# Side-chain changes in a nanobody modelled against a DUF6809 family protein

Target, a DUF6809 family protein from Chakrabartyella piscis: MDKNSIFYALYYGAVAPWENSNLFLSKEHKETLDIANDLQEKLTSQLGDESKKLLDEFLKTDAKIGSFFEEEKFKDGFILGARLMIETLTDTRFTK

Starting nanobody, numbered sequentially along the chain: QVQLQESGGGLVQAGGSLRLSCAASGNLIGIYLYGWYRQAPGKEREFVASITWEGSTNYADSVKGRFTISRDNAKNTVYLQMNSLKPEDTAVYYCAVKRKLLGLGGSYYVYWGQGTQVTVSS

Backbone model:
């Protein structure tokens, strides 16, 4: 995402809805993340050093792919919402 | 399991500087992002700065140009250089790291440090 973009400022700045807080996750979501993390750690403890390195690189690459999608989905949602408001407010069909 | 140890907090006069450190240890496979967050009394925890494993950085608008996040890969340590400090920077500062979890939803797991107090007096 362009760091000079208003979407960057919203996503990473004052109004970003994410803020990386577990307070926004349901109890079930948090418990599931705990289980997944524990299982992943157990899996990695069974790997040799080369396989651990490869997994580490894979996970980091996957995180980068995920961040691209998250940024684009945030931007898409905001743009679509704004367009809806503009189209709704500029239609005079029911304002007579 | 990941352990995070913050250090470097304290009392400083407005206009001054502090450098926070956070050392990570334990199972670091999949850790892709280090971050600093802060929580002032009576406020929600807020994002301050982050750095990816590649070195890409992001900052909250309130700290841009004053704070710099950096990382020492050999020591698994992240730093927050805080310059031109203001009384509104007073907060408990938390180190956090994100581990990528396998899954289509972009899932990650967050480990938090215990926090270090930063107090900026006028």
């Amino acid at each position: 995402m362009d760091k000079n973009s208003i979407f960057y400022a919203l996503y990473y700045g004052a109004v970003a809805p994410w803020e990386n807080s577990n307070l926004f996750l349901s109890k079930e979501h948090k418990e599931t993340l705990d289980i997944a993390n524990d299982l992943q750690e157990k899996l990695t403890s069974q790997l040799g050093d080369e396989s651990k390195k490869l997994l580490d690189e894979f996970l980091k690459t996957d995180a980068k792919i995920g961040s691209f999608f998250e940024e684009e989905k945030f931007k898409d949602g905001f743009i679509l919402g704004a367009r809806l408001m503009i189209e709704t407010l500029t239609d005079t069909r029911f304002t007579k | 399991q990941v352990q995070l140890q913050e250090s470097g907090g304290g009392l400083v006069q407005a206009g001054g500087s502090l450098r926070l450190s956070c050392a990570a240890s334990g199972n670091l496979i999949g850790i892709y992002l280090y971050g600093w967050y802060r929580q002032a009394p009576g406020k929600e925890r807020e994002f301050v700065a982050s750095i990816t494993w590649e070195g890409s950085t992001n900052y909250a608008d309130s700290v841009k140009g004053r704070f710099t996040i950096s990382r020492d890969n050999a020591k698994n340590t992240v730093y927050l250089q805080m310059n031109s400090l203001k009384p509104e920077d007073t907060a408990v500062y938390y180190c956090a790291v994100k581990r990528k979890l396998l899954g289509l939803g972009g899932s990650y797991y967050v480990y938090w440090g215990q926090g270090t107090q930063v107090t900026v007096s006028s």

All structures and binding effects described here are computed predictions, not laboratory measurements.

## Y32W, K98G and R99Y

In the nanobody's CDR1, Y32 rests against target K60 and A63. In CDR3, K98 grazes target W18, while R99 hydrogen-bonds to target N37 and forms a salt bridge with E41. Replacing all three is predicted to destabilize the complex severely, so the starting design remains the current lead. The candidate has no reliable modelled placement, leaving no contacts to explain the loss.

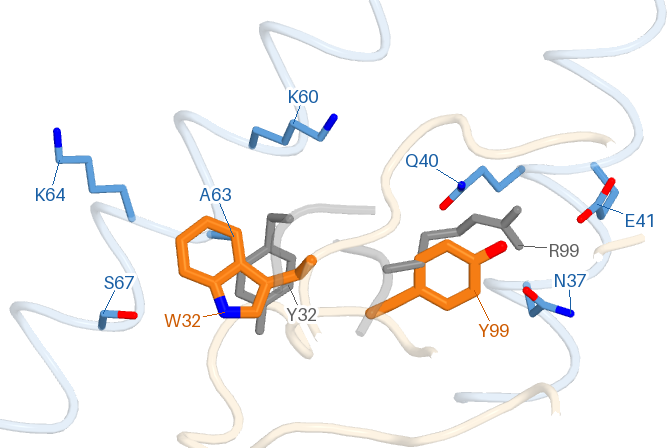
Y32W and R99Y near target N37, E41, K60 and A63, with old side chains gray, new ones orange and target residues blue. Only one of the repeated predictions is pictured each time, with dashes for its possible hydrogen bonds; the description keeps to bonds found in a majority of the models.

## Y32I, E54W and T57Q

Alongside Y32, this candidate changes two CDR2 residues: E54, which pairs with target K64, and T57, which has no consistent partner. Predicted affinity is essentially unchanged, and the lead stands. I32 keeps the tyrosine's contacts, W54 lies against target A63 and K64, and Q57 remains free. The salt bridge appears dispensable, at least with nonpolar contact in its place.

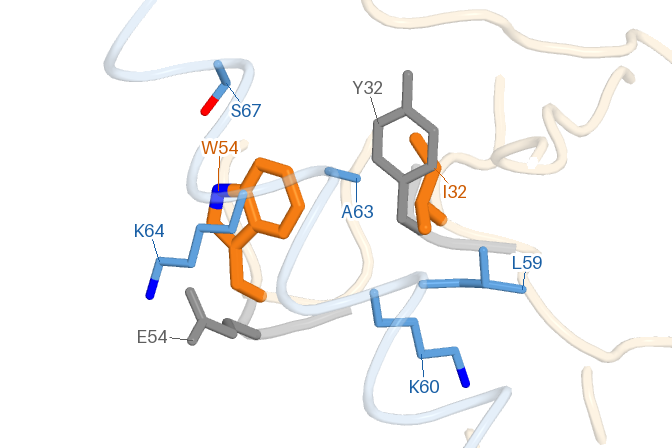
E54W and Y32I beside target K60, A63 and K64.

## L101F and Y109T

In CDR3, L101 touches target N37, while Y109 lies along target L33, D34 and N37 and hydrogen-bonds to D34. The calculation disfavors the pair, which is dropped. F101 spreads over target L33, A36, N37 and Q40, but T109 makes only a hydrogen bond to N37. Threonine probably cannot cover the helix surface as the tyrosine ring does.

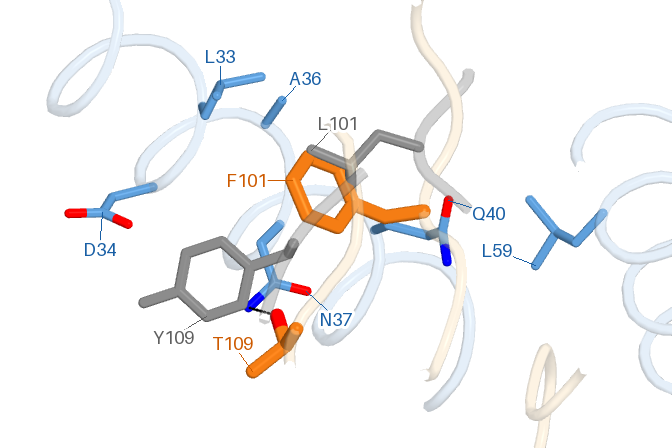
L101F and Y109T beside target L33, D34, A36, N37 and Q40.

## K98F, R99T and Y109R

These CDR3 changes replace the residues facing target W18, the N37/E41 pair and the L33–N37 stretch, respectively. A large predicted loss follows, and the lead is retained. Neither F98 nor T99 holds a steady contact. R109 forms a salt bridge with target D34 but leaves L33, and the new charge pair seemingly cannot offset the lost interactions.

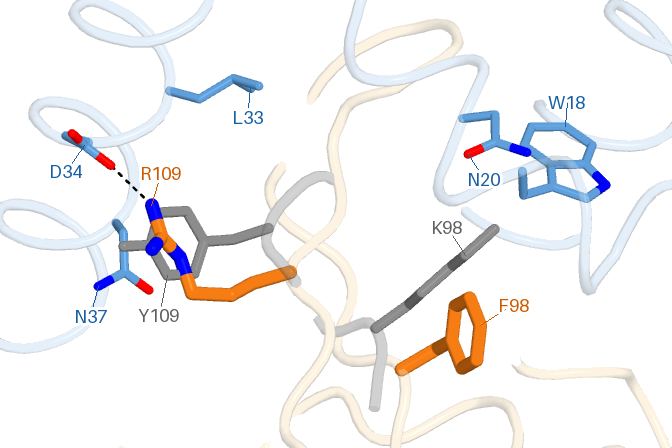
Y109R and K98F with target W18, L33, D34 and N37.

## V110T and Y111L

Near the end of CDR3, V110 has no regular partner, whereas Y111 hydrogen-bonds to target N37 and E41. The calculation is indifferent to this candidate, so it is not adopted. T110 brushes target N22, and L111 loses contact. The tyrosine's hydrogen bonds may be expendable because nanobody R99 engages the same residues.

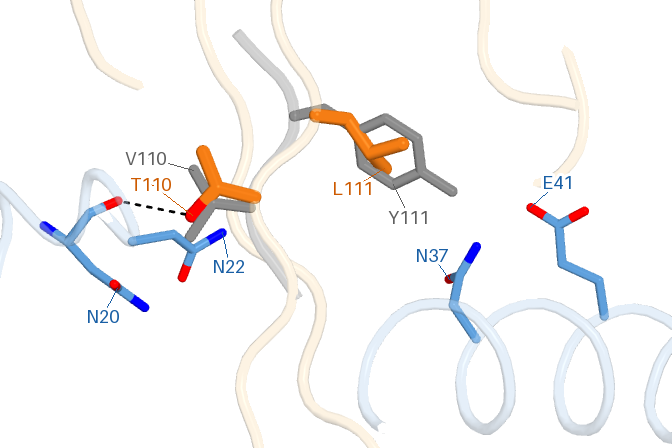
Y111L and V110T with target N22, N37 and E41.

## I29Y and Y32I

In CDR1, I29 nestles against target K52, L55 and D56, and Y32 meets K60 and A63. Predicted affinity decreases, and neither change is kept. Y29 shifts toward target Q40, T44, L55 and L59, while I32 adds contact with target W18. Since Y32I was tolerated earlier, the bulky ring at 29 is the likelier cause, although it is not tested alone.

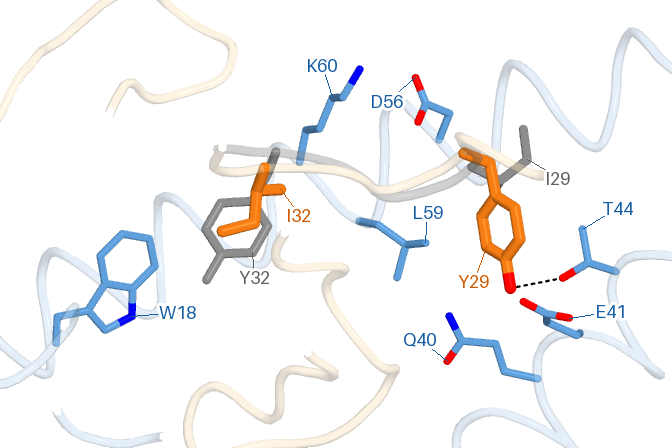
I29Y and Y32I among target W18, Q40, T44, L59 and K60.

## R99Y and Y111D

Both original CDR3 residues bind target N37 and E41 in the model. Their joint replacement is strongly disfavored by the calculation, leaving the lead in place. Y99 still hydrogen-bonds to N37, but D111 finds no stable partner, and neither engages E41. Removing a positive charge and adding a negative one near this glutamate plausibly accounts for the loss.

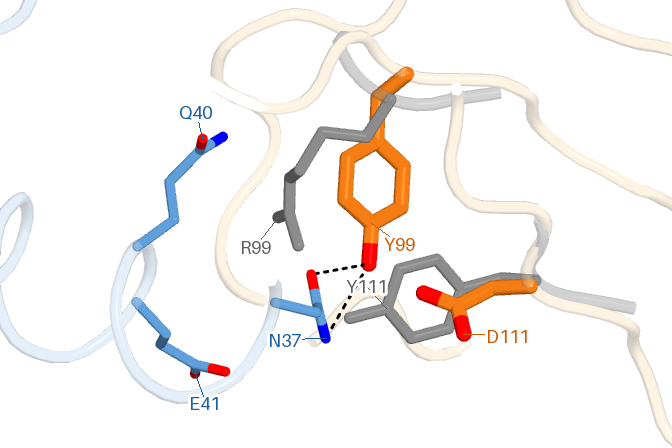
R99Y and Y111D facing target N37, Q40 and E41.

## N27Y and S107L

N27 in CDR1 touches target E41 and hydrogen-bonds to T44, while S107 in CDR3 skims target L33. There is no appreciable predicted gain or loss, and the lead stays. Y27 extends its hydrogen bonding to the backbone of target T44 and S45, and L107 remains peripheral. The nanobody's R99 and E54 salt bridges disappear, perhaps cancelling any benefit.

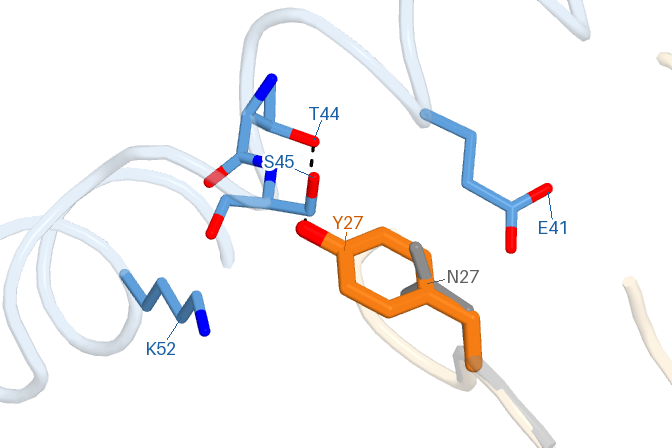
N27Y beside target E41, T44 and S45.

## Y32I and Y108L

The change at Y32, next to target K60 and A63, now accompanies one at CDR3 Y108, which only grazes target L33. This combination is predicted to stabilize the complex and becomes the current lead. I32 contacts target W18 and A63, and L108 meets W18 and S21. Nanobody L33 also engages target W18 and E19, and nanobody S50 hydrogen-bonds to E19. The smaller aliphatic side chains probably let the nanobody close around the tryptophan. Earlier Y32I candidates showed no gain, so Y108L or the pairing may matter.

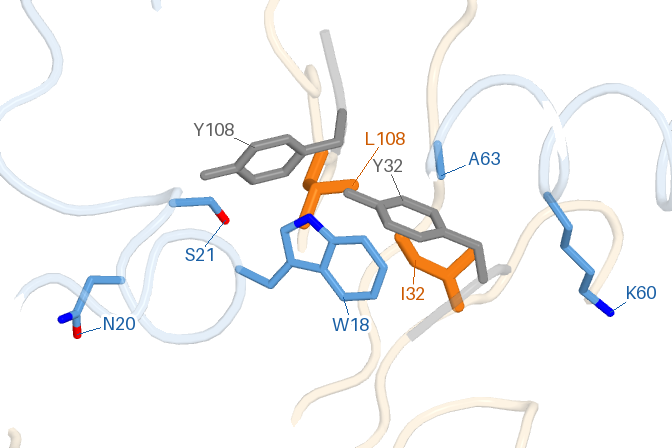
Y32I and Y108L with target W18, S21, K60 and A63.

## L33V, L101I and G105S

In the new lead, CDR1 L33 contacts target W18 and E19, CDR3 L101 contacts target A36 and N37, and G105 lightly meets target E70. Predicted affinity holds level, and the changes are set aside. V33 retains W18, I101 touches target L33 and N37, and S105 stays marginal. These modest substitutions appear to preserve the fit.

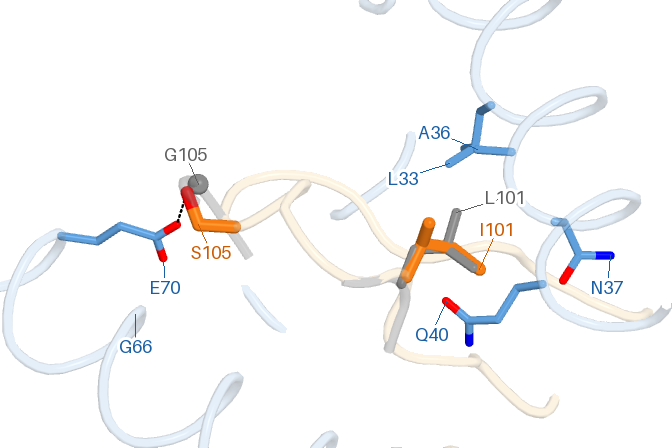
L101I and G105S near target L33, A36, N37 and E70.

## G30N and R99H

The backbone of CDR1 G30 hydrogen-bonds to target D56, and R99 bridges target N37 and E41. The result is a predicted loss, with no change of lead. N30 preserves the backbone bond and adds target L59, but H99 has no lasting contact. Histidine, shorter and mostly uncharged, is probably a poor substitute for arginine here.

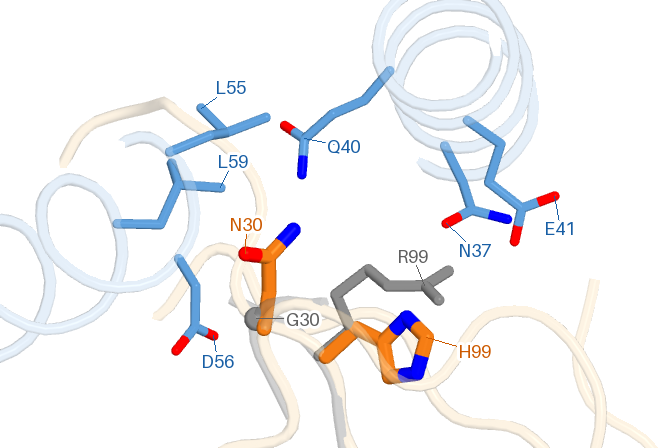
G30N and R99H with target N37, E41, D56 and L59.

## K100Q and Y109R

In CDR3, K100 lies across target L59 and A63, pairs with D62 and hydrogen-bonds to Q40 through its backbone. Y109 covers target L33, D34 and N37. Predicted affinity decreases sharply, and the candidate is discarded. Q100 keeps its partners, but its salt bridge becomes a neutral hydrogen bond. R109 again pairs with D34 and abandons target L33. Either change could be responsible, and nanobody I32 also loses target W18.

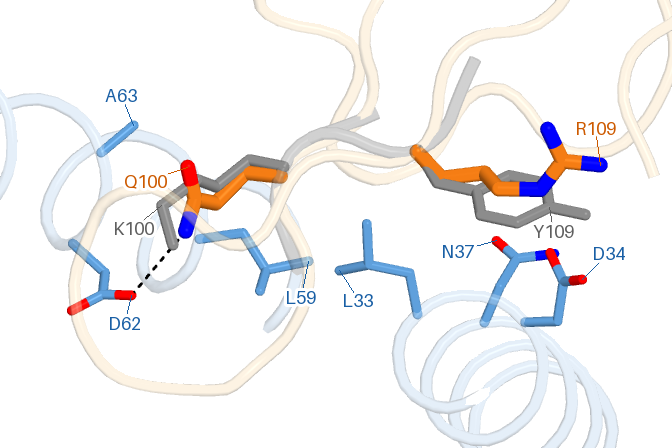
K100Q and Y109R with target L33, D34, N37, L59 and D62.

## L101G, G105P and Y109M

This candidate alters CDR3 where L101 meets target A36 and N37, G105 approaches E70, and Y109 spans L33 to N37. It is predicted to destabilize the complex greatly and is not carried forward. P105 settles against target E70, but G101 only brushes Q40 and M109 retains just N37. Reduced helix coverage is a likely cause, and glycine and proline may also disturb the loop.

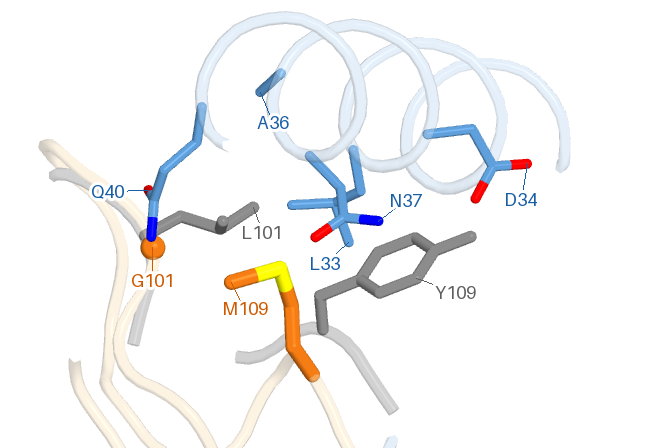
L101G and Y109M along target L33, D34, A36, N37 and Q40.

## E54N, L102M and Y109K

E54 pairs with target K64, and Y109 lies over target L33, D34 and N37. CDR3 L102 contacts target F58 and L59, with a backbone hydrogen bond to Q40. The calculation disfavors the candidate, so the lead persists. N54 loses its partner, M102 keeps only the backbone bond, and K109 pairs with D34 but misses target L33. Lost nonpolar contact may contribute, though the effects cannot be separated.

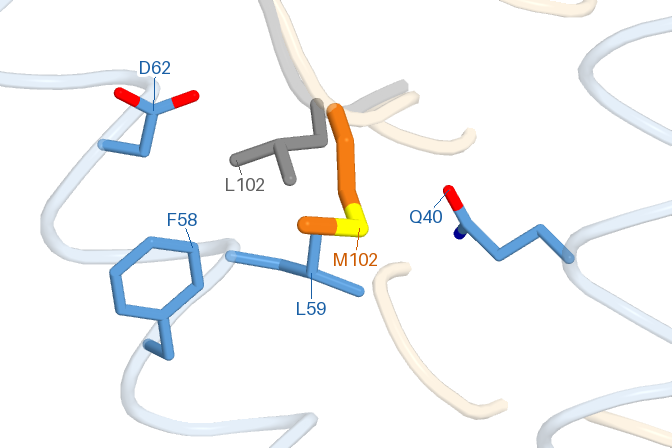
L102M near target Q40, F58 and L59.

## I29N, L101T and V110T

In the lead, I29 touches target T44, K52, L55 and D56, L101 touches A36 and N37, and V110 grazes N22. Making all three polar gives a predicted gain, and this candidate becomes the current lead. N29 hydrogen-bonds to the backbone of target K52 while retaining T44, L55 and D56. T101 contacts target L33 and Q40, and T110 remains marginal. The new hydrogen bond may help, as may nanobody K98's added contact with target W18, but no change is isolated.

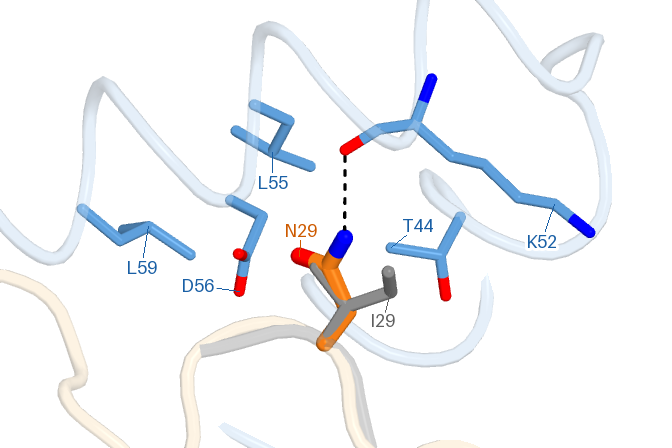
I29N beside target T44, K52, L55 and D56.

## I32Y and L33R

In CDR1, I32 contacts target W18 and A63, and L33 contacts target W18 and E19. Replacing them produces a large predicted loss, and the lead is kept. Y32 touches only A63, and R33 forms a salt bridge with E19. Both leave W18, suggesting that the charge pair cannot replace nonpolar contact with the tryptophan.

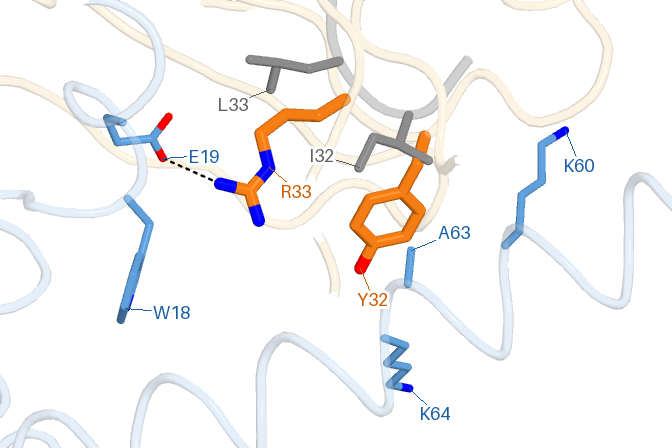
I32Y and L33R with target W18, E19 and A63.

## Final design and target preferences

The best design carries I29N, Y32I, L101T, Y108L and V110T. It is favored over the start by the calculation, and its interface is predicted with confidence.

Final sequence: QVQLQESGGGLVQAGGSLRLSCAASGNLNGIILYGWYRQAPGKEREFVASITWEGSTNYADSVKGRFTISRDNAKNTVYLQMNSLKPEDTAVYYCAVKRKTLGLGGSLYTYWGQGTQVTVSS

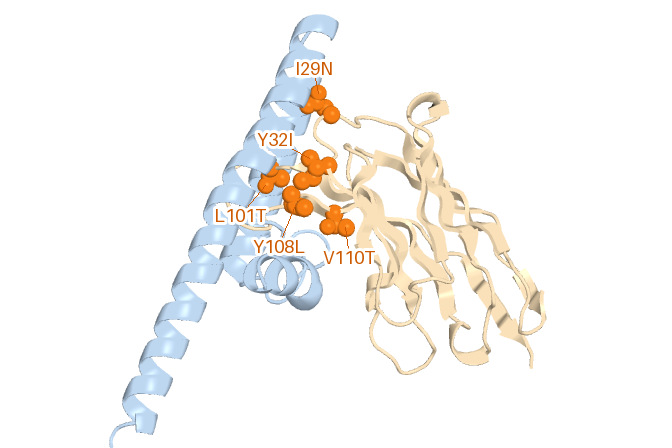
The final complex, with the target pale blue, the nanobody pale orange and side chains that differ from the start as orange spheres.

The predictions favor aliphatic side chains at nanobody positions 32, 33 and 108 around target W18, with nanobody S50 and N58 hydrogen-bonding to target E19. Along the target helices, they favor R99 against N37 and E41, K100 against L59 and D62, and Y109 across L33, D34 and N37. Compact polar residues suit nanobody positions 29 and 101, while positions 27, 54 and 111 tolerate some variation.

Every candidate replacing R99 or Y109 shows a predicted loss, although each also carries other changes. The calculations likewise argue against a bulky ring at 29, an acid near target E41, and trading nonpolar contact with target W18 or L33 for a salt bridge.